Scientist: The target is sulfur carrier protein ThiS: MNISVNGEPRQVAPGTPLDDVVRTLTAAPSGVAAALNETVVPRTRWSSTSLAEGDRVEILTAVQGG

The starting minibinder is: SLIRSMVKELLKGAEPDRTLEETFGNVKFSLIFDDKINVKEIEIKGGKVRKYPANIDINSEDDIEDLVEFVELAVFKALQ

The two are predicted to dock like this:
């Protein structure tokens, strides 16, 4: 199924939890936040939040300098 | 961080149907509360206006810490 992550197309299996998508971008234990379809998703709900076709995921991380 | 402290101070002013805002640099950020004093929306204004619906109970310690981190990271992104 097709979603977007920070505006880029991504293909994932049906029923993929948001936590899996976050972990593909970062393993950091802190300094990471997420929104699904513009709605804030607290960290405690990432593993129980299943993605659907056309979902828009925004993942906020600390700024990378170089 | 200073932003985290600013968000925590805004949360102390939570009241039904209130909007509270603060400014860090050229970024304004707002917490909008519903009639049950949940955070229902966050706005980040730093050139673009970014609106993030939420449903965060201010009495949930874990959800509040996650909200504080979300606002901090969103403000930092807007400063770039």
């Amino acid at each position: 199924m097709n979603i977007s992550v920070n505006g880029e197309p991504r293909q994932v299996a049906p029923g993929t939890p948001l936590d899996d998508v976050v972990r593909t971008l970062t393993a950091a234990p802190s300094g990471v936040a997420a929104a699904l379809n513009e709605t804030v998703v607290p960290r405690t709900r990432w593993s129980s939040t299943s993605l659907a076709e056309g979902d828009r995921v925004e993942i906020l991380t600390a700024v990378q300098g170089g | 961080s200073l932003i985290r402290s600013m968000v925590k101070e805004l949360l102390k002013g939570a009241e039904p149907d209130r909007t509270l805002e603060e400014t860090f640099g050229n970024v304004k950020f707002s917490l909008i509360f519903d009639d049950k004093i949940n955070v229902k929306e966050i706005e980040i204004k730093g050139g673009k206006v970014r609106k993030y619906p939420a449903n965060i109970d201010i009495n949930s310690e874990d959800d509040i810490e996650d909200l504080v981190e979300f606002v901090e990271l969103a403000v930092f992104k807007a400063l770039q």

All structures and binding outcomes here are computational estimates, and none has been measured.

The first mutant combines D66G, F70L and K77E. Binder D66 touches target P42 and R43, F70 covers target A33, A34, A35, V40 and L60, and K77 pairs with target E58. Would you predict a stronger or weaker binder?

Colleague: Much weaker in the prediction, with no reliable bound arrangement. Lost packing, a more flexible helix and charge repulsion could all contribute.

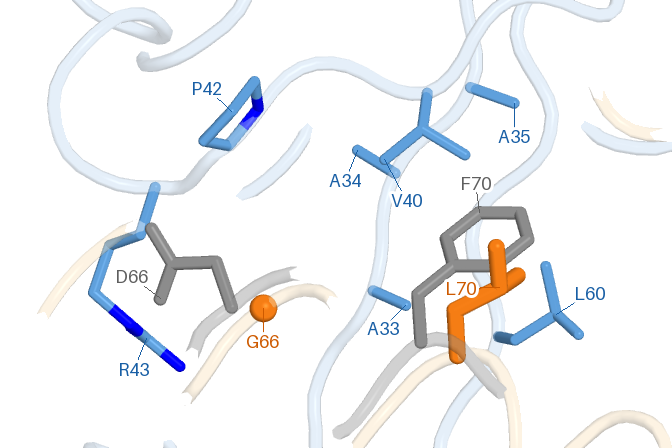
F70L and D66G near target A33–A35, P42 and R43, with old side chains gray, new ones orange and target residues blue. In every panel, a dashed line is a polar contact in that particular model; the text counts only contacts that most of the models share.

Scientist: Back on the starting design, do I42E, D66V and L73I compromise recognition? Binder I42 grazes target V40, D66 hydrogen-bonds to target R43's backbone, and L73 nestles against target G31–A33 and L60–A62.

Colleague: Yes, predicted recognition is badly compromised, and the binder's placement is uncertain. Valine and isoleucine branch near the backbone and may suit this helix poorly.

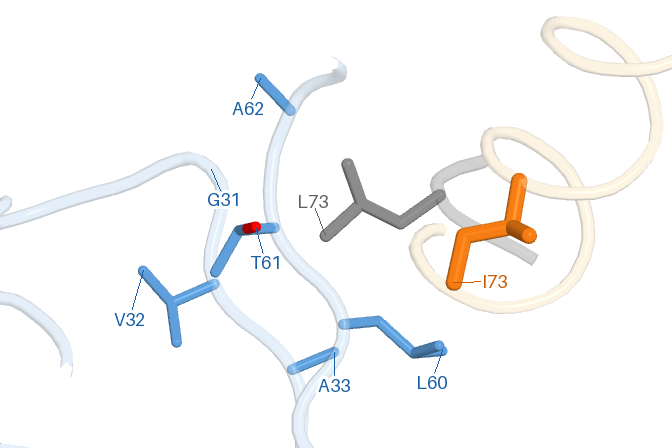
L73I overlaid on the earlier pose, beside target G31–A33 and L60–A62.

Scientist: Tighter or looser after D66E, E69L and L73S? Besides those D66 and L73 contacts, binder E69 hydrogen-bonds to target G31's backbone and pairs with target R43.

Colleague: Far looser, as modelled, with no convincing complex. Small, polar serine probably cannot replace leucine's packing, though the other mutations may share the blame.

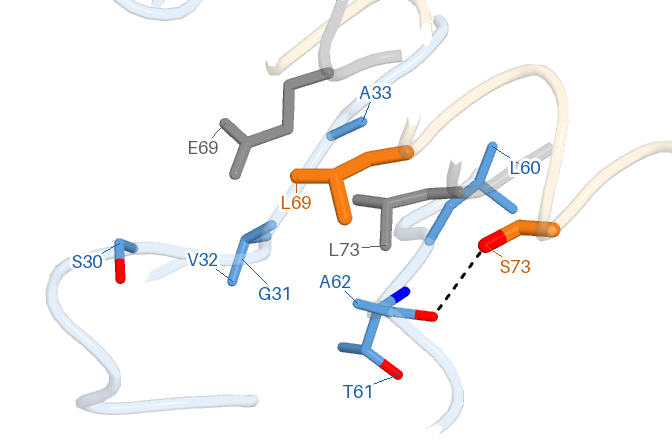
L73S and E69L beside target S30–A33 and L60–A62.

Scientist: Binder K77 forms a salt bridge with target E58. I'm curious whether K77R alone holds the target more firmly.

Colleague: No, it is predicted to hold much less firmly. Arginine keeps the bridge and touches target L60, while binder R50 also pairs with target E58. These contacts don't explain the drop.

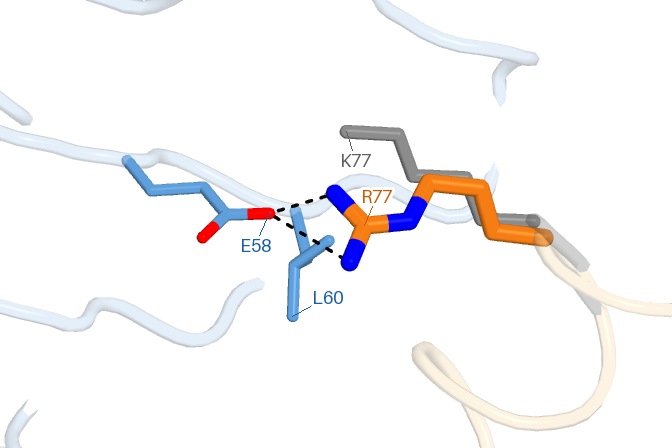
K77R beside target E58 and L60.

Scientist: Is D66S an upgrade? The aspartate rests on target P42 and R43 and hydrogen-bonds to the latter's backbone.

Colleague: Yes, a predicted upgrade, and it becomes the current lead. Serine keeps the hydrogen bond and the contact with target P42, and binder D62 now meets target T44. A compact, neutral hydrogen-bonding group may fit more easily here.

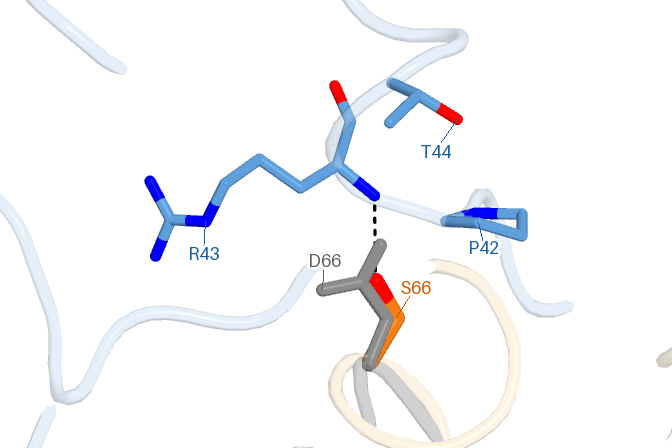
D66S beside target P42, R43 and T44.

Scientist: Would L73I alone make that lead stronger or weaker? The leucine spans target G31–A33 and L60–A62.

Colleague: Much weaker, by prediction. Isoleucine misses target A62, binder F70 loses target A35, and binder P53 loses target T39, although binder K77 gains target L60. Shape seems to matter as well as hydrophobicity.

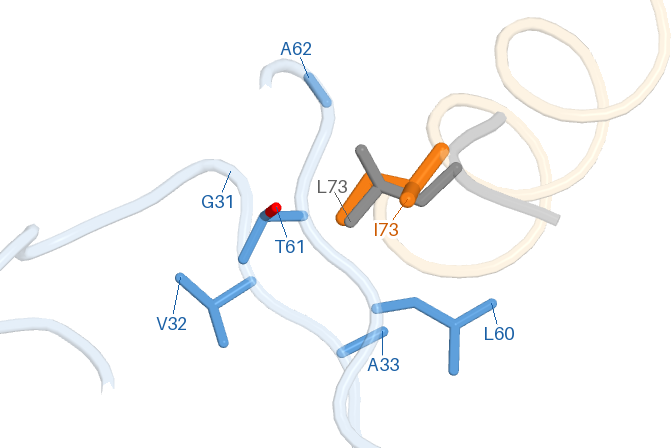
L73I against target G31–A33 and L60–A62.

Scientist: Do K51R, D63I and F70L compromise recognition? Binder K51 brushes target E38, D63 pairs with target R45, and F70 covers the target's hydrophobic patch around A33–A35.

Colleague: Yes, severely in the prediction, which gives no dependable placement. Isoleucine cannot form the salt bridge and leucine offers less surface than phenylalanine, so either could be responsible.

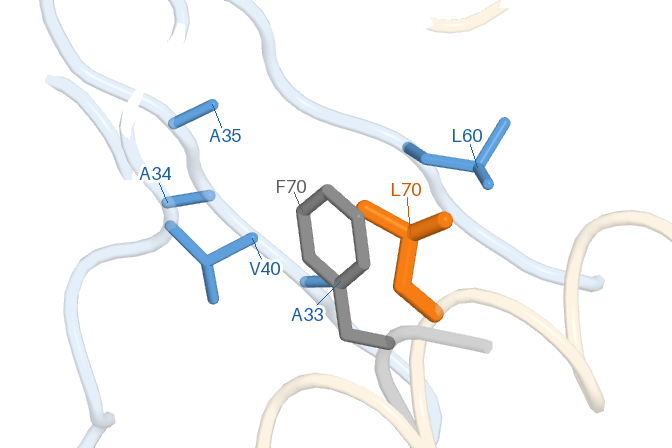
F70L beside target A33–A35, V40 and L60.

Scientist: Tighter or looser with Y52K, P53L and L73Y? Binder Y52 touches target A35 and E38 and hydrogen-bonds to target E58. Binder P53 shares a backbone hydrogen bond with target V40, and L73 lies between target V32 and L60.

Colleague: Far looser is the expectation, with no clear docking. Tyrosine may be too bulky at binder position 73 and missed at 52, but the effects can't be separated.

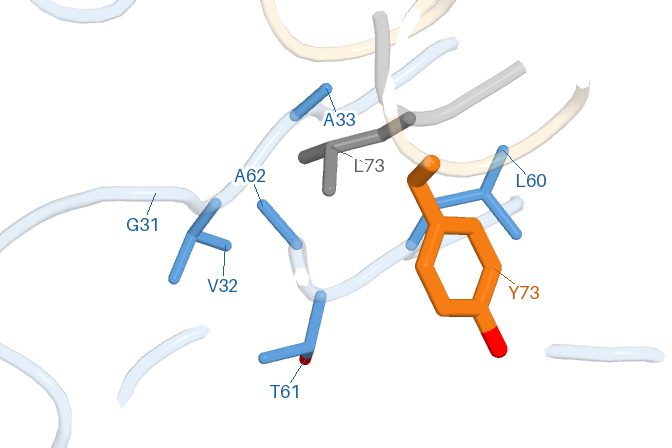
L73Y beside target G31–A33 and L60–A62.

Scientist: Would P53T, D63W and F70V grip more firmly than the current lead? Binder P53 lies along target E38–V40, D63 pairs with target R45, and F70 fills the hydrophobic patch.

Colleague: No, the computed grip is much less firm. Threonine adds a backbone hydrogen bond to target E38, but tryptophan trades the salt bridge for packing on target P42 and R45, and valine reaches only target V40. Binder E69 also stops packing against target G31. Uncovering the patch is a plausible cause.

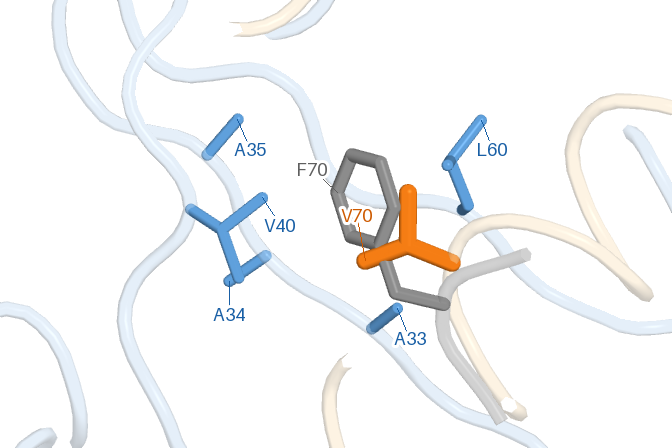
F70V beside target A33–A35, V40 and L60.

Scientist: Is the mutant with D63E, F70L and A74Y an upgrade? Binder D63 and F70 hold target R45 and the patch respectively, while A74 just reaches target L60.

Colleague: No, a steep predicted downgrade, without a trustworthy complex. F70L is again a suspect, though it never appears alone, and tyrosine might crowd target L60.

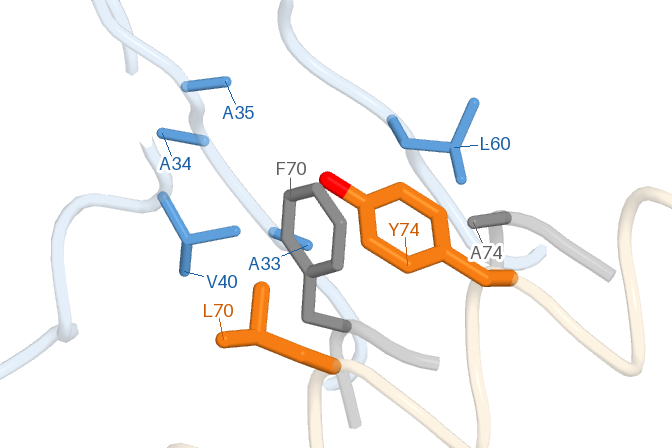
F70L and A74Y near target A33–A35, V40 and L60.

Scientist: What about F70Q alone, replacing the ring over that patch: stronger or weaker?

Colleague: Much weaker, as computed, and no settled binding mode emerges. This isolates the position, and suggests that polar glutamine cannot stand in for a broad hydrophobic ring.

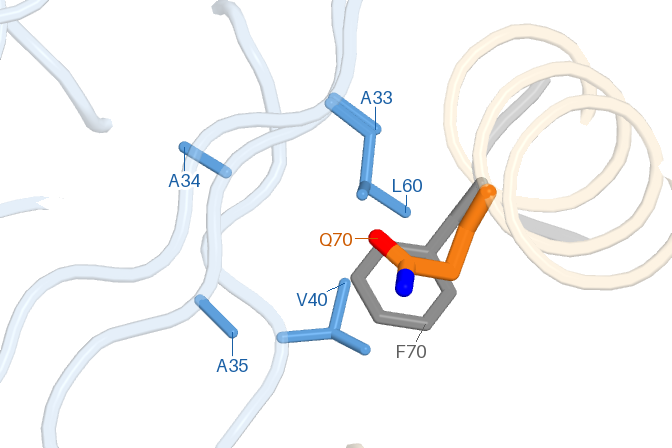
F70Q beside target A33–A35, V40 and L60.

Scientist: Do T23E, A54F and I56V compromise recognition? Binder T23 has no lasting target contact, A54 sits against target V40, and I56 skims target P42.

Colleague: Yes, predicted recognition suffers greatly. Phenylalanine touches target V40 and P42, but valine makes no steady contact, and binder F70 loses target A35. Extra bulk in the loop may shift the binder.

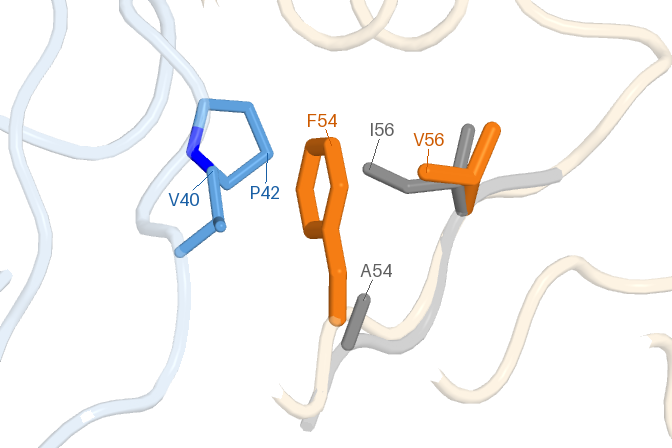
A54F and I56V beside target V40 and P42.

Scientist: Tighter or looser after just A54E, at the alanine touching target V40?

Colleague: Much looser in the model. Glutamate finds no stable partner, binder P53 loses its backbone bond to target V40, and binder K77 loses target E58. New links from binder R50 to target E58 and binder E69 to target V32 don't compensate. This spot probably needs something small and nonpolar.

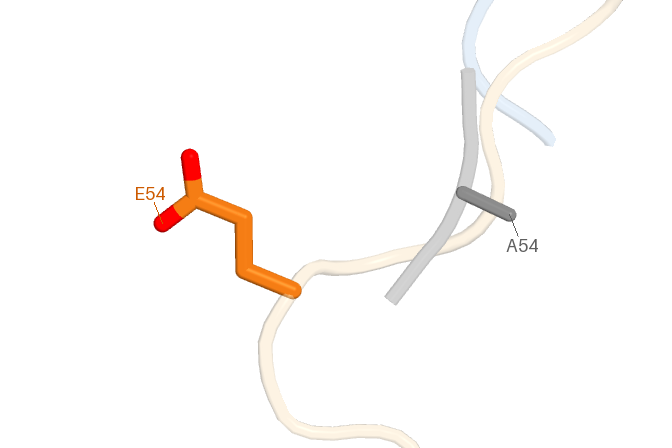
A54E with the old binder overlaid on the new pose, and no target residue near enough to draw.

Scientist: I wonder whether P53R leaves the target bound more firmly. The proline rests on target E38 and T39 and bonds to target V40's backbone.

Colleague: Yes, more firmly by prediction, so P53R joins D66S in the current lead. Arginine keeps that bond and adds hydrogen bonds to target T39 and the backbones of target N37 and E38. Unlike proline, it has a backbone NH, which likely improves strand pairing. Threonine also gains the bond to target E38, but its companion mutations may mask any benefit.

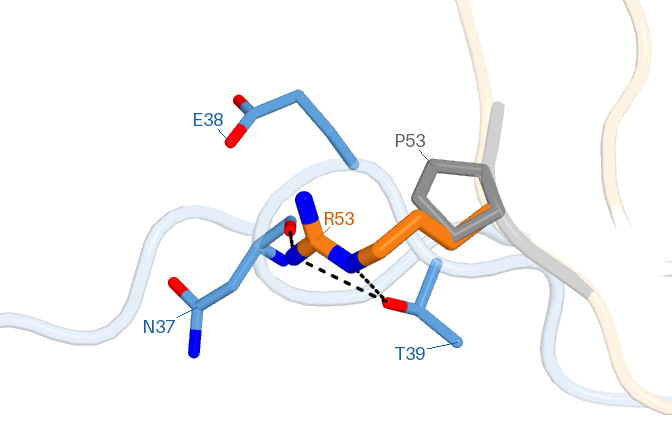
P53R beside target N37, E38 and T39.

Scientist: Are K12E, R50K and F76L an upgrade? None of the original residues touches the target consistently.

Colleague: No, more of a predicted sidegrade, so the current lead stays. Binder K50 pairs with target E58, and binder I56 and D63 settle against target P42, with no evident net benefit. The other two mutated residues remain out of steady contact.

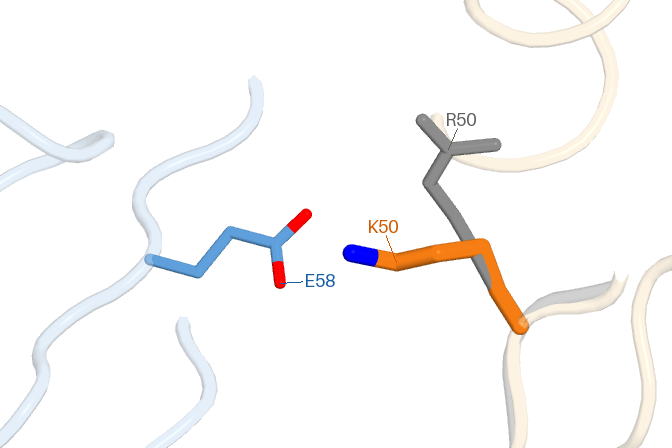
R50K beside target E58.

Scientist: With L10M, I64K and E69I, would you expect a stronger or weaker binder? Binder L10 and I64 lack regular target contacts, while E69 hydrogen-bonds to target G31 and pairs with target R43.

Colleague: Stronger, as predicted, and all three are kept. Isoleucine gives up both polar links but still rests on target G31. Binder I56 and D63 gain target P42, and D63 hydrogen-bonds to target T44, while binder L73 loses target G31 and A33. The helix may seat better, but no single mutation can take the credit.

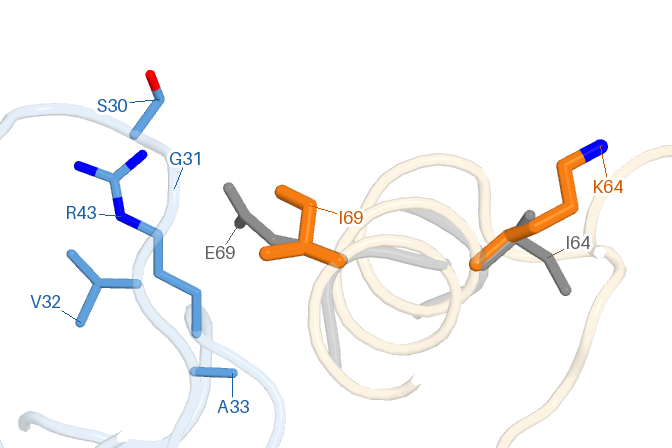
E69I and I64K with target S30–A33 and R43.

Scientist: Which design comes out best overall?

Colleague: The one carrying L10M, P53R, I64K, D66S and E69I. It has a confidently modelled interface and is predicted to bind far better than the start: SLIRSMVKEMLKGAEPDRTLEETFGNVKFSLIFDDKINVKEIEIKGGKVRKYRANIDINSEDDKESLVIFVELAVFKALQ

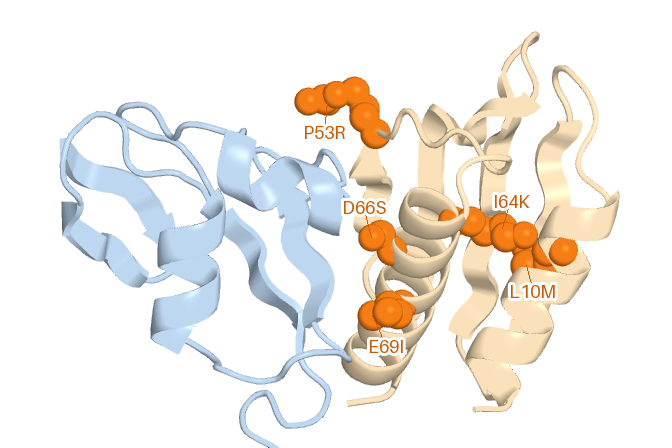
The final complex, with the target pale blue, the binder pale orange and side chains that differ from the start as orange spheres.

Scientist: So what does ThiS want from a binder?

Colleague: The predictions favor a helix with two hydrophobic anchors: binder F70 over target A33–A35, V40 and L60, and binder L73 against target V32 and L60–A62. Beside it, they favor a strand pairing with the target's E38–V40 backbone, with arginine at binder position 53, Y52 hydrogen-bonding to target E58, and a small alanine following at 54.

Around target P42–R45, the preferred binder has a small hydrogen-bonding serine at 66 and keeps D63 for target T44 and R45. Binder position 69 need not be charged, at least alongside L10M and I64K.

The predictions argue against polar glutamine at binder position 70, isoleucine at 73, glutamate and possibly bulk at 54, and even arginine in place of K77 opposite target E58.